Editing a minibinder against a polyketide cyclase

The starting design is a 69-residue, three-helix minibinder that sits against a largely nonpolar face of a polyketide cyclase from Cellulomonadaceae. All structures here are computed, and every effect described comes from assessing a predicted interface, with nothing measured.

Target sequence: MRPVLMSRRGAPAAPAPTAHAAAGDDASGAPAAVAHRVLPLRAEDAWVLLTDMRNHVRWIPLTRMDAAPSLPVGAVFTAVSGPFATRGAPGVVDRMEVVRSVPPHTDENGPGTVGTAVYEKLGPLLLGTAELRVRPLGPDTCEATWVERVHLRGLPAAWTAPVLRPVLRAMVTFALHRVHTEVTGR

Starting binder: MTEEAREKFKAFLDENPDFPDPKKFEKFKEVVLKVRSGYSEETRAQLKFLVELMSEIFEMAKEERRRRR

Folding the sequences together gives this model.
Amino acid sequence: MRPVLMSRRGAPAAPAPTAHAAAGDDASGAPAAVAHRVLPLRAEDAWVLLTDMRNHVRWIPLTRMDAAPSLPVGAVFTAVSGPFATRGAPGVVDRMEVVRSVPPHTDENGPGTVGTAVYEKLGPLLLGTAELRVRPLGPDTCEATWVERVHLRGLPAAWTAPVLRPVLRAMVTFALHRVHTEVTGR
Amino acid sequence: MTEEAREKFKAFLDENPDFPDPKKFEKFKEVVLKVRSGYSEETRAQLKFLVELMSEIFEMAKEERRRRR
């Protein structure tokens, strides 16, 4: 129902930011916080596991998730993190829209196709993107990659990145370790 | 925090010896204070929650390094 040319996901007209609104590179300028991990799981199964956002509460501590089981392009979902967030308390909101979701394909005779999901962060405070990639490595093996590029509304990405990037890298590294533990049973 | 979570956090700390950086965190707090008055009340609450969460993560990291030394 949503043609490519009609885009709610690109952002509504943002409220006027502070006078120091980021100079154009905030949409593309946040440095990546990246983790990757090889999983003993075929790419297609890892894709289903990782892109069902309800599963993320098992891998990211102190987090609740409001997400439908299926998230097509244009769907919005919200994570809330904080000491009592799992009990419904307020916390840090990470609200996102699916802007791309292309599953992987394992090919016995070639490299296959890397699955890519891209999520745009909608605020109110956290802006930027998240990306999941799943690359086939064989019939029962893949590499998962998780990328976070985050800045805060009204601030240049470079001003907050020295703290946000290491914290985000810790989160995605921990989460992928948790995924691996879950898949292997260890 | 579960024992598994603690072990994964320890591994992260071993791979990132400069984490946490308290000077960078103090600078972060200064930077966000400069724009806080321009935020809506909803966004200010989000900033408060973010700073609190990050403070807790940084304190856990400092305590874990202290215990291992």

The binder's first helix lies along the target's helical stretch from Ala170 to Arg178, and the following loop reaches the target's Pro166, Val167 and Arg169. The second helix sets Phe28 against the target's Leu152, Thr160, Val163 and Leu164. The third covers the target's Val92 and Leu125, with Gln46 hydrogen-bonding to the backbone nearby. Each mutant is built on the incumbent, the best design so far, and compared with it.

1. With arginine in place of Lys8 and phenylalanine in place of Tyr39, predicted binding holds steady. Arg8 lies against the target's Phe174 and His177, as the lysine does. Phe39 has no hydroxyl and gives up a hydrogen bond to the backbone of the target's Arg153, settling against Gly154 and Leu155. That bond looks dispensable here, and the starting design remains the incumbent.

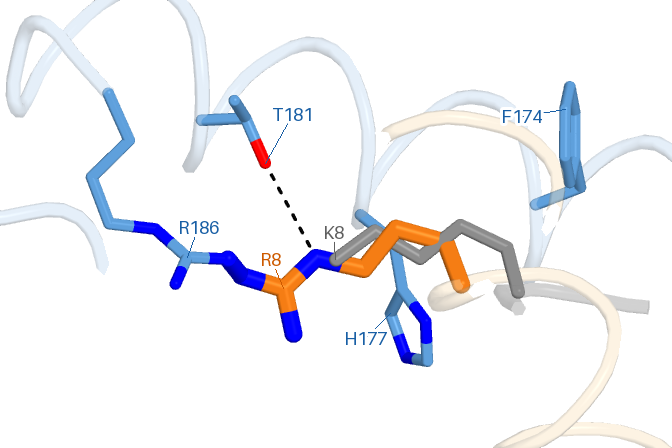
Arginine in place of Lys8 near the target's Phe174 and His177, with the old side chain gray, the new one orange and target residues blue. Dashes in these pictures mark polar contacts in a single prediction; the text counts only contacts that most of the models share.

2. Carrying tryptophan in place of Phe19 and glutamate in place of Phe28, the modelled complex appears far less stable than the incumbent. Trp19 still covers the target's Pro166 and Val167. Glu28, however, leaves the patch formed by the target's Leu152, Thr160, Val163 and Leu164 and touches only Trp159. Exchanging a well-packed ring for a charge is the likelier cause, though the edits are not tested apart.

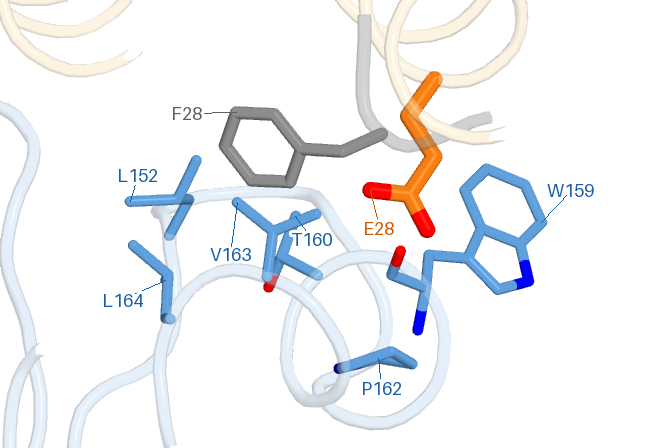
Glutamate in place of Phe28, with the target's Leu152, Trp159, Thr160, Val163 and Leu164.

3. The mutant with glutamate in place of Asn16, glycine in place of Asp18 and glutamate in place of Leu33 has higher predicted affinity. Where Asn16 hydrogen-bonds to the target's Arg169, the longer, charged Glu16 forms a salt bridge and also reaches Ala170. Gly18 only grazes the target's Pro166, and position 33 makes no steady contact either way. The charge pairing may help, but credit belongs to the set, and all three edits enter the incumbent.

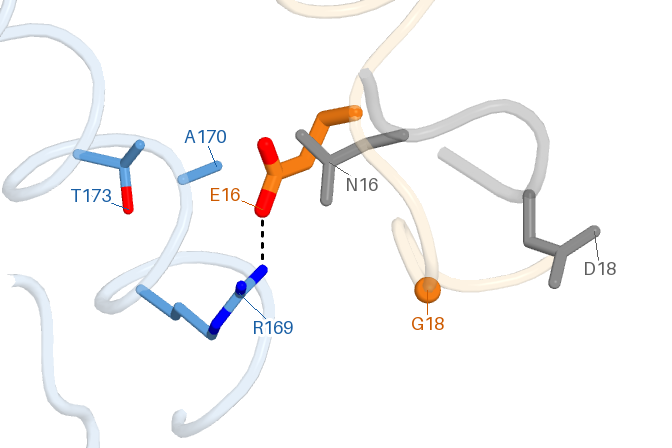
Glutamate in place of Asn16 and glycine in place of Asp18 near the target's Arg169, Ala170 and Thr173, with the old binder laid onto the new pose.

4. Valine in place of Leu13, leucine in place of Phe28 and lysine in place of Leu50: a probable large impairment of modelled binding. The prediction settles on no reliable arrangement, so new contacts cannot be read. In the incumbent, Leu13 brushes the target's Ala170, Phe28 fills its nonpolar patch, and Leu50 rests on the target's Val92, Leu125 and Leu152. A smaller side chain at 28 and a charge at 50 could each undermine that packing.

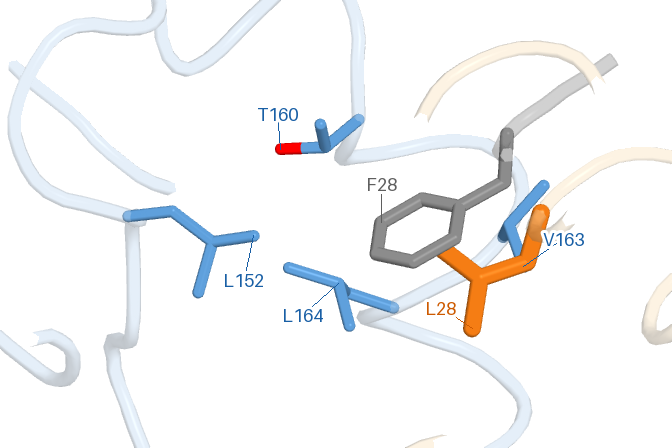
Leucine in place of Phe28, with the target's Leu152, Thr160, Val163 and Leu164.

5. With phenylalanine in place of Leu13, aspartate in place of Leu47 and arginine in place of Met54, predicted binding weakens sharply. Again the placement is too uncertain to interpret. The incumbent's Leu47 meets the target's Leu125, and Met54 meets Val163 and Leu164. These surfaces offer a charge nothing to repay its lost water, which is a plausible explanation, although the larger ring at 13 may contribute.

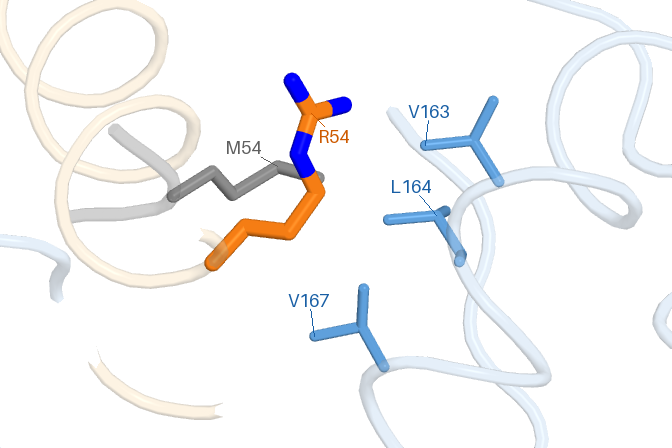
Arginine in place of Met54, with the target's Val163, Leu164 and Val167.

6. Carrying alanine in place of Leu50 and serine in place of Glu56, the computed complex appears much less stable than the incumbent. Leucine spans the target's Val92, Leu125 and Leu152, whereas alanine scarcely reaches Val92. Ser56 also drops the glutamate's contact with the target's Pro83. A gap at position 50 seems the larger problem, suggesting that this site needs bulk as well as nonpolar character.

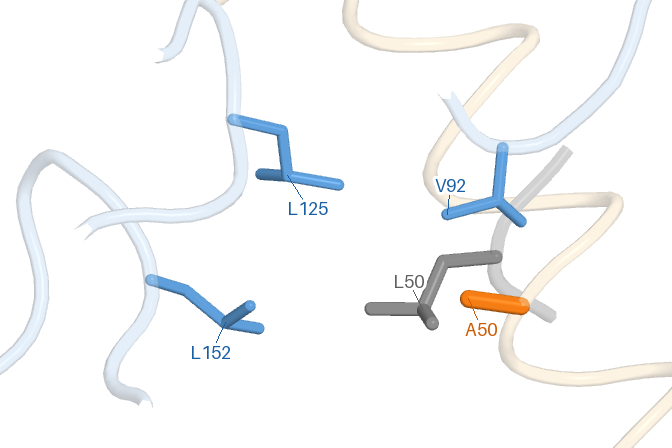
Alanine in place of Leu50, with the target's Val92, Leu125 and Leu152.

7. The mutant with isoleucine in place of Phe9 and phenylalanine in place of Tyr39 has far lower predicted affinity. Phe9 touches the target's Pro61 and Phe174, but Ile9 keeps only Phe174. Phe39 again loses the bond to the target's Arg153 backbone and moves to Gly154. Since mutant 1 tolerates that edit, suspicion falls on position 9, though the backgrounds differ.

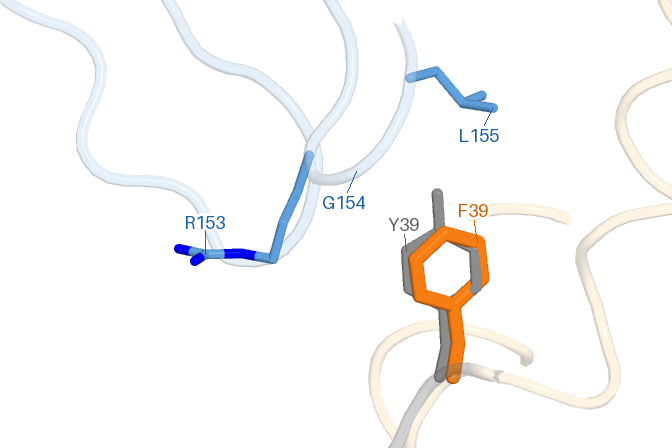
Phenylalanine in place of Tyr39, with the target's Arg153, Gly154 and Leu155.

8. Isoleucine in place of Phe12 and lysine in place of Glu30: a probable improvement in computed binding. Ile12 touches the same target residues as the ring it replaces, Ala170, Thr173 and Phe174, and position 30 stays clear of the target. Nearby, the binder's Phe9 gains the target's Ala170 and Met171, and Lys8 no longer sits close to the like-charged Arg178. The smaller residue may let the first helix seat better, though an indirect effect of Lys30 is possible. Both edits join the incumbent.

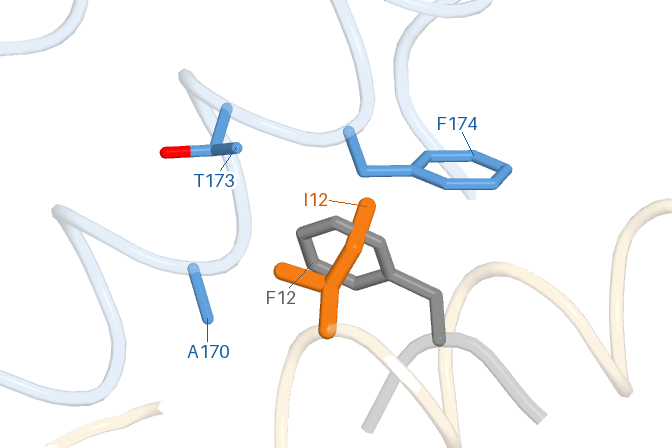
Isoleucine in place of Phe12, with the target's Ala170, Thr173 and Phe174.

9. With tyrosine in place of Phe9, arginine in place of Phe19 and leucine in place of Phe25, predicted binding weakens. Tyr9 keeps the target's Ala170, Met171 and Phe174 and adds Pro61, while position 25 remains marginal beside the target's Val163. Arg19 abandons the target's Pro166 and Val167, which the phenylalanine covers. That lost nonpolar contact is the most visible candidate for the decline.

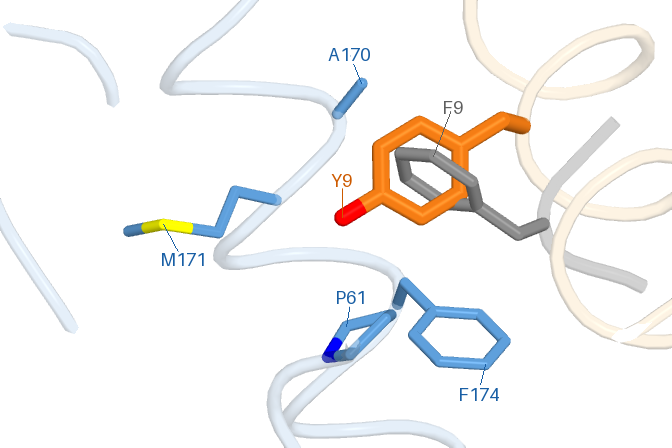
Tyrosine in place of Phe9, with the target's Pro61, Ala170, Met171 and Phe174.

10. Carrying asparagine in place of Leu13, alanine in place of Glu16 and alanine in place of Pro17, the modelled complex appears far less stable than the incumbent. Asn13 loses the target's Ala170, and Ala16 trades Pro166 and the Arg169 salt bridge for a touch on Ala170. Position 17 hardly meets the target either way, though proline may stiffen the loop. The binder's Phe9 also loses the target's Ala170 and Met171, so the disturbance seems to spread.

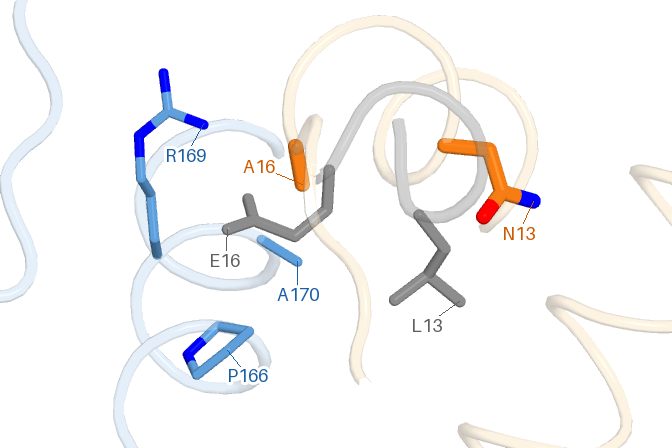
Alanine in place of Glu16 and asparagine in place of Leu13, with the target's Pro166, Arg169 and Ala170.

11. The mutant with arginine in place of Tyr39 and phenylalanine in place of Leu53 maintains its predicted affinity. Arg39 hydrogen-bonds to the target's backbone at Arg153, like the tyrosine, and also at Gly154. Phe53 keeps the target's Ser81 and Val92 and adds Leu62, Gly82 and Met171. Contacts from the binder's Lys24, Val31 and Thr43 disappear, perhaps offsetting the gains, and the incumbent stays.

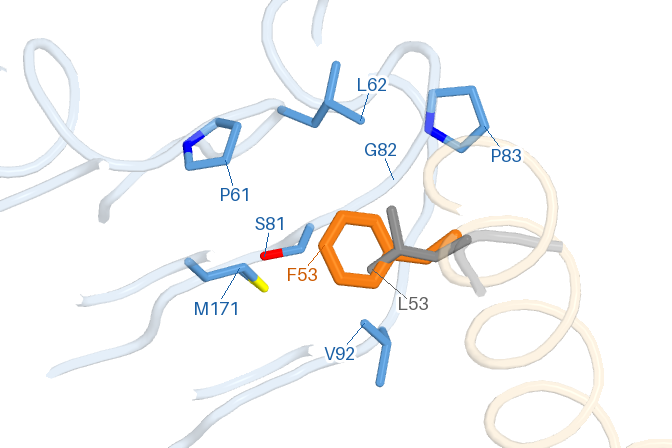
Phenylalanine in place of Leu53, with the target's Leu62, Ser81, Gly82, Val92 and Met171.

12. Glutamate in place of Lys8, methionine in place of Lys24 and arginine in place of Tyr39: probably a wash for predicted binding. Glu8 leaves the target's Phe174 but hydrogen-bonds to His177 and pairs with Arg178. Met24 loosens the lysine's contact with the target's Pro162, and Arg39 shifts the backbone bond from Arg153 to Gly154. The new salt bridge brings no net gain in this company, so nothing is carried forward.

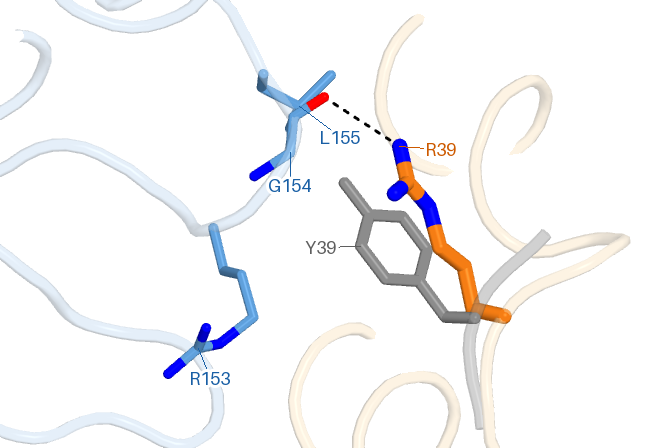
Arginine in place of Tyr39, with the target's Arg153, Gly154 and Leu155.

13. With leucine in place of Pro17 and arginine in place of Ile57, predicted binding weakens greatly. Ile57 rests on the target's Val167, while Arg57 finds no steady partner. Leu17 only skims the target's Pro166 and Val167, and the binder's Phe9 and Phe19 both shed contacts. Either a charge beside a nonpolar surface or a loop without its proline could be responsible.

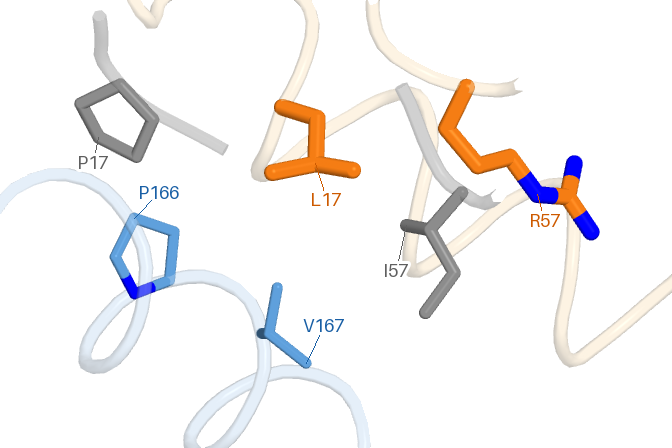
Arginine in place of Ile57 and leucine in place of Pro17 near the target's Pro166 and Val167, with the old binder laid onto the new pose.

14. Carrying tryptophan in place of Phe9, tyrosine in place of Lys24 and leucine in place of Phe25, the computed complex appears much less stable than the incumbent. Trp9 keeps the target's Ala170, Met171 and Phe174 and adds Pro61, Tyr24 still meets Pro162, and Leu25 still grazes Val163. The binder's Leu13 loses the target's Ala170, but the contacts do not explain so large a drop.

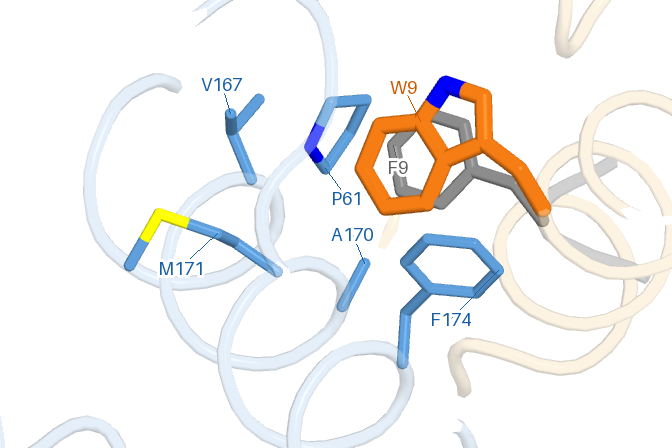
Tryptophan in place of Phe9, with the target's Pro61, Ala170, Met171 and Phe174.

15. The mutant with isoleucine in place of Ala5, glutamine in place of Glu16 and tyrosine in place of Glu42 has about the same predicted affinity. Ile5 packs against the target's Phe174 and Arg178, which alanine hardly reaches, and Tyr42 keeps the contact with Pro124. Gln16 replaces the salt bridge to the target's Arg169 with a hydrogen bond. A neutral polar partner therefore seems adequate, unless the added packing masks a cost. The incumbent stays.

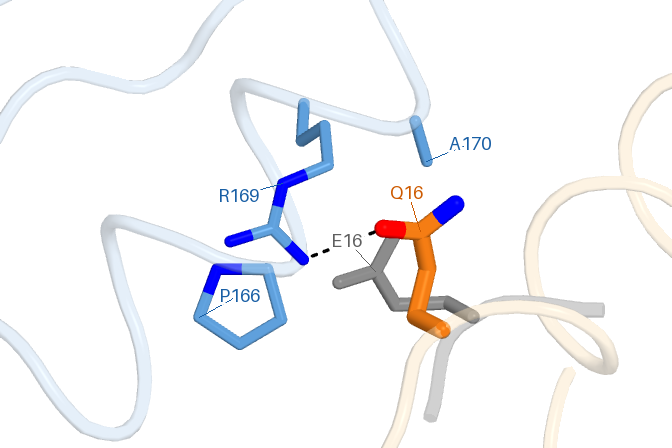
Glutamine in place of Glu16, with the target's Pro166, Arg169 and Ala170.

The best design overall is mutant 8, which differs from the start by Ile12, Glu16, Gly18, Lys30 and Glu33. It is predicted to bind far better, and its interface is modelled with confidence.

Final binder: MTEEAREKFKAILDEEPGFPDPKKFEKFKKVVEKVRSGYSEETRAQLKFLVELMSEIFEMAKEERRRRR

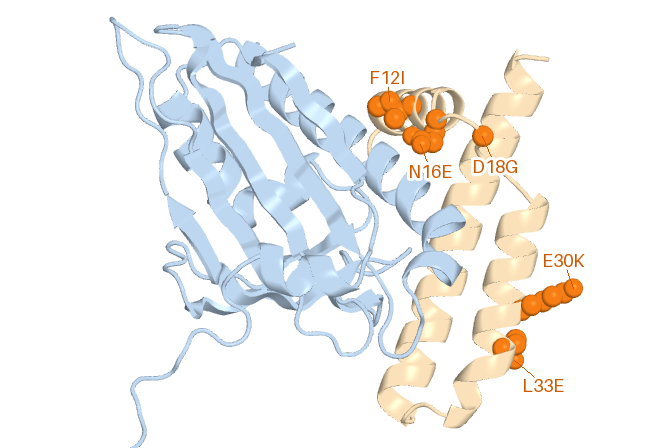
The whole final complex, with the target pale blue, the binder pale orange and the side chains that differ from the start as orange spheres.

The predictions favor broad nonpolar coverage of this target, although every mutant combines edits and single positions are judged by inference. On the binder, that means phenylalanine at 28 and leucine at 50 around the target's Leu152, with nonpolar side chains at 19, 47, 54 and 57 covering Leu125, Pro166 and Val167. Along the target's Ala170 to Phe174, they favor Phe9, Ile12 and Leu13.

The favored polar contacts are glutamate or glutamine at binder position 16, facing the target's Arg169, and the backbone bonds of Gln46, which is never edited. Binder positions 8, 39 and 53 appear to allow some variety. The predictions argue against charges on the nonpolar patches, shrinking Phe28 or Leu50, and replacing Phe9, Leu13 or Pro17. A larger side chain with more contacts does not necessarily raise the predicted affinity.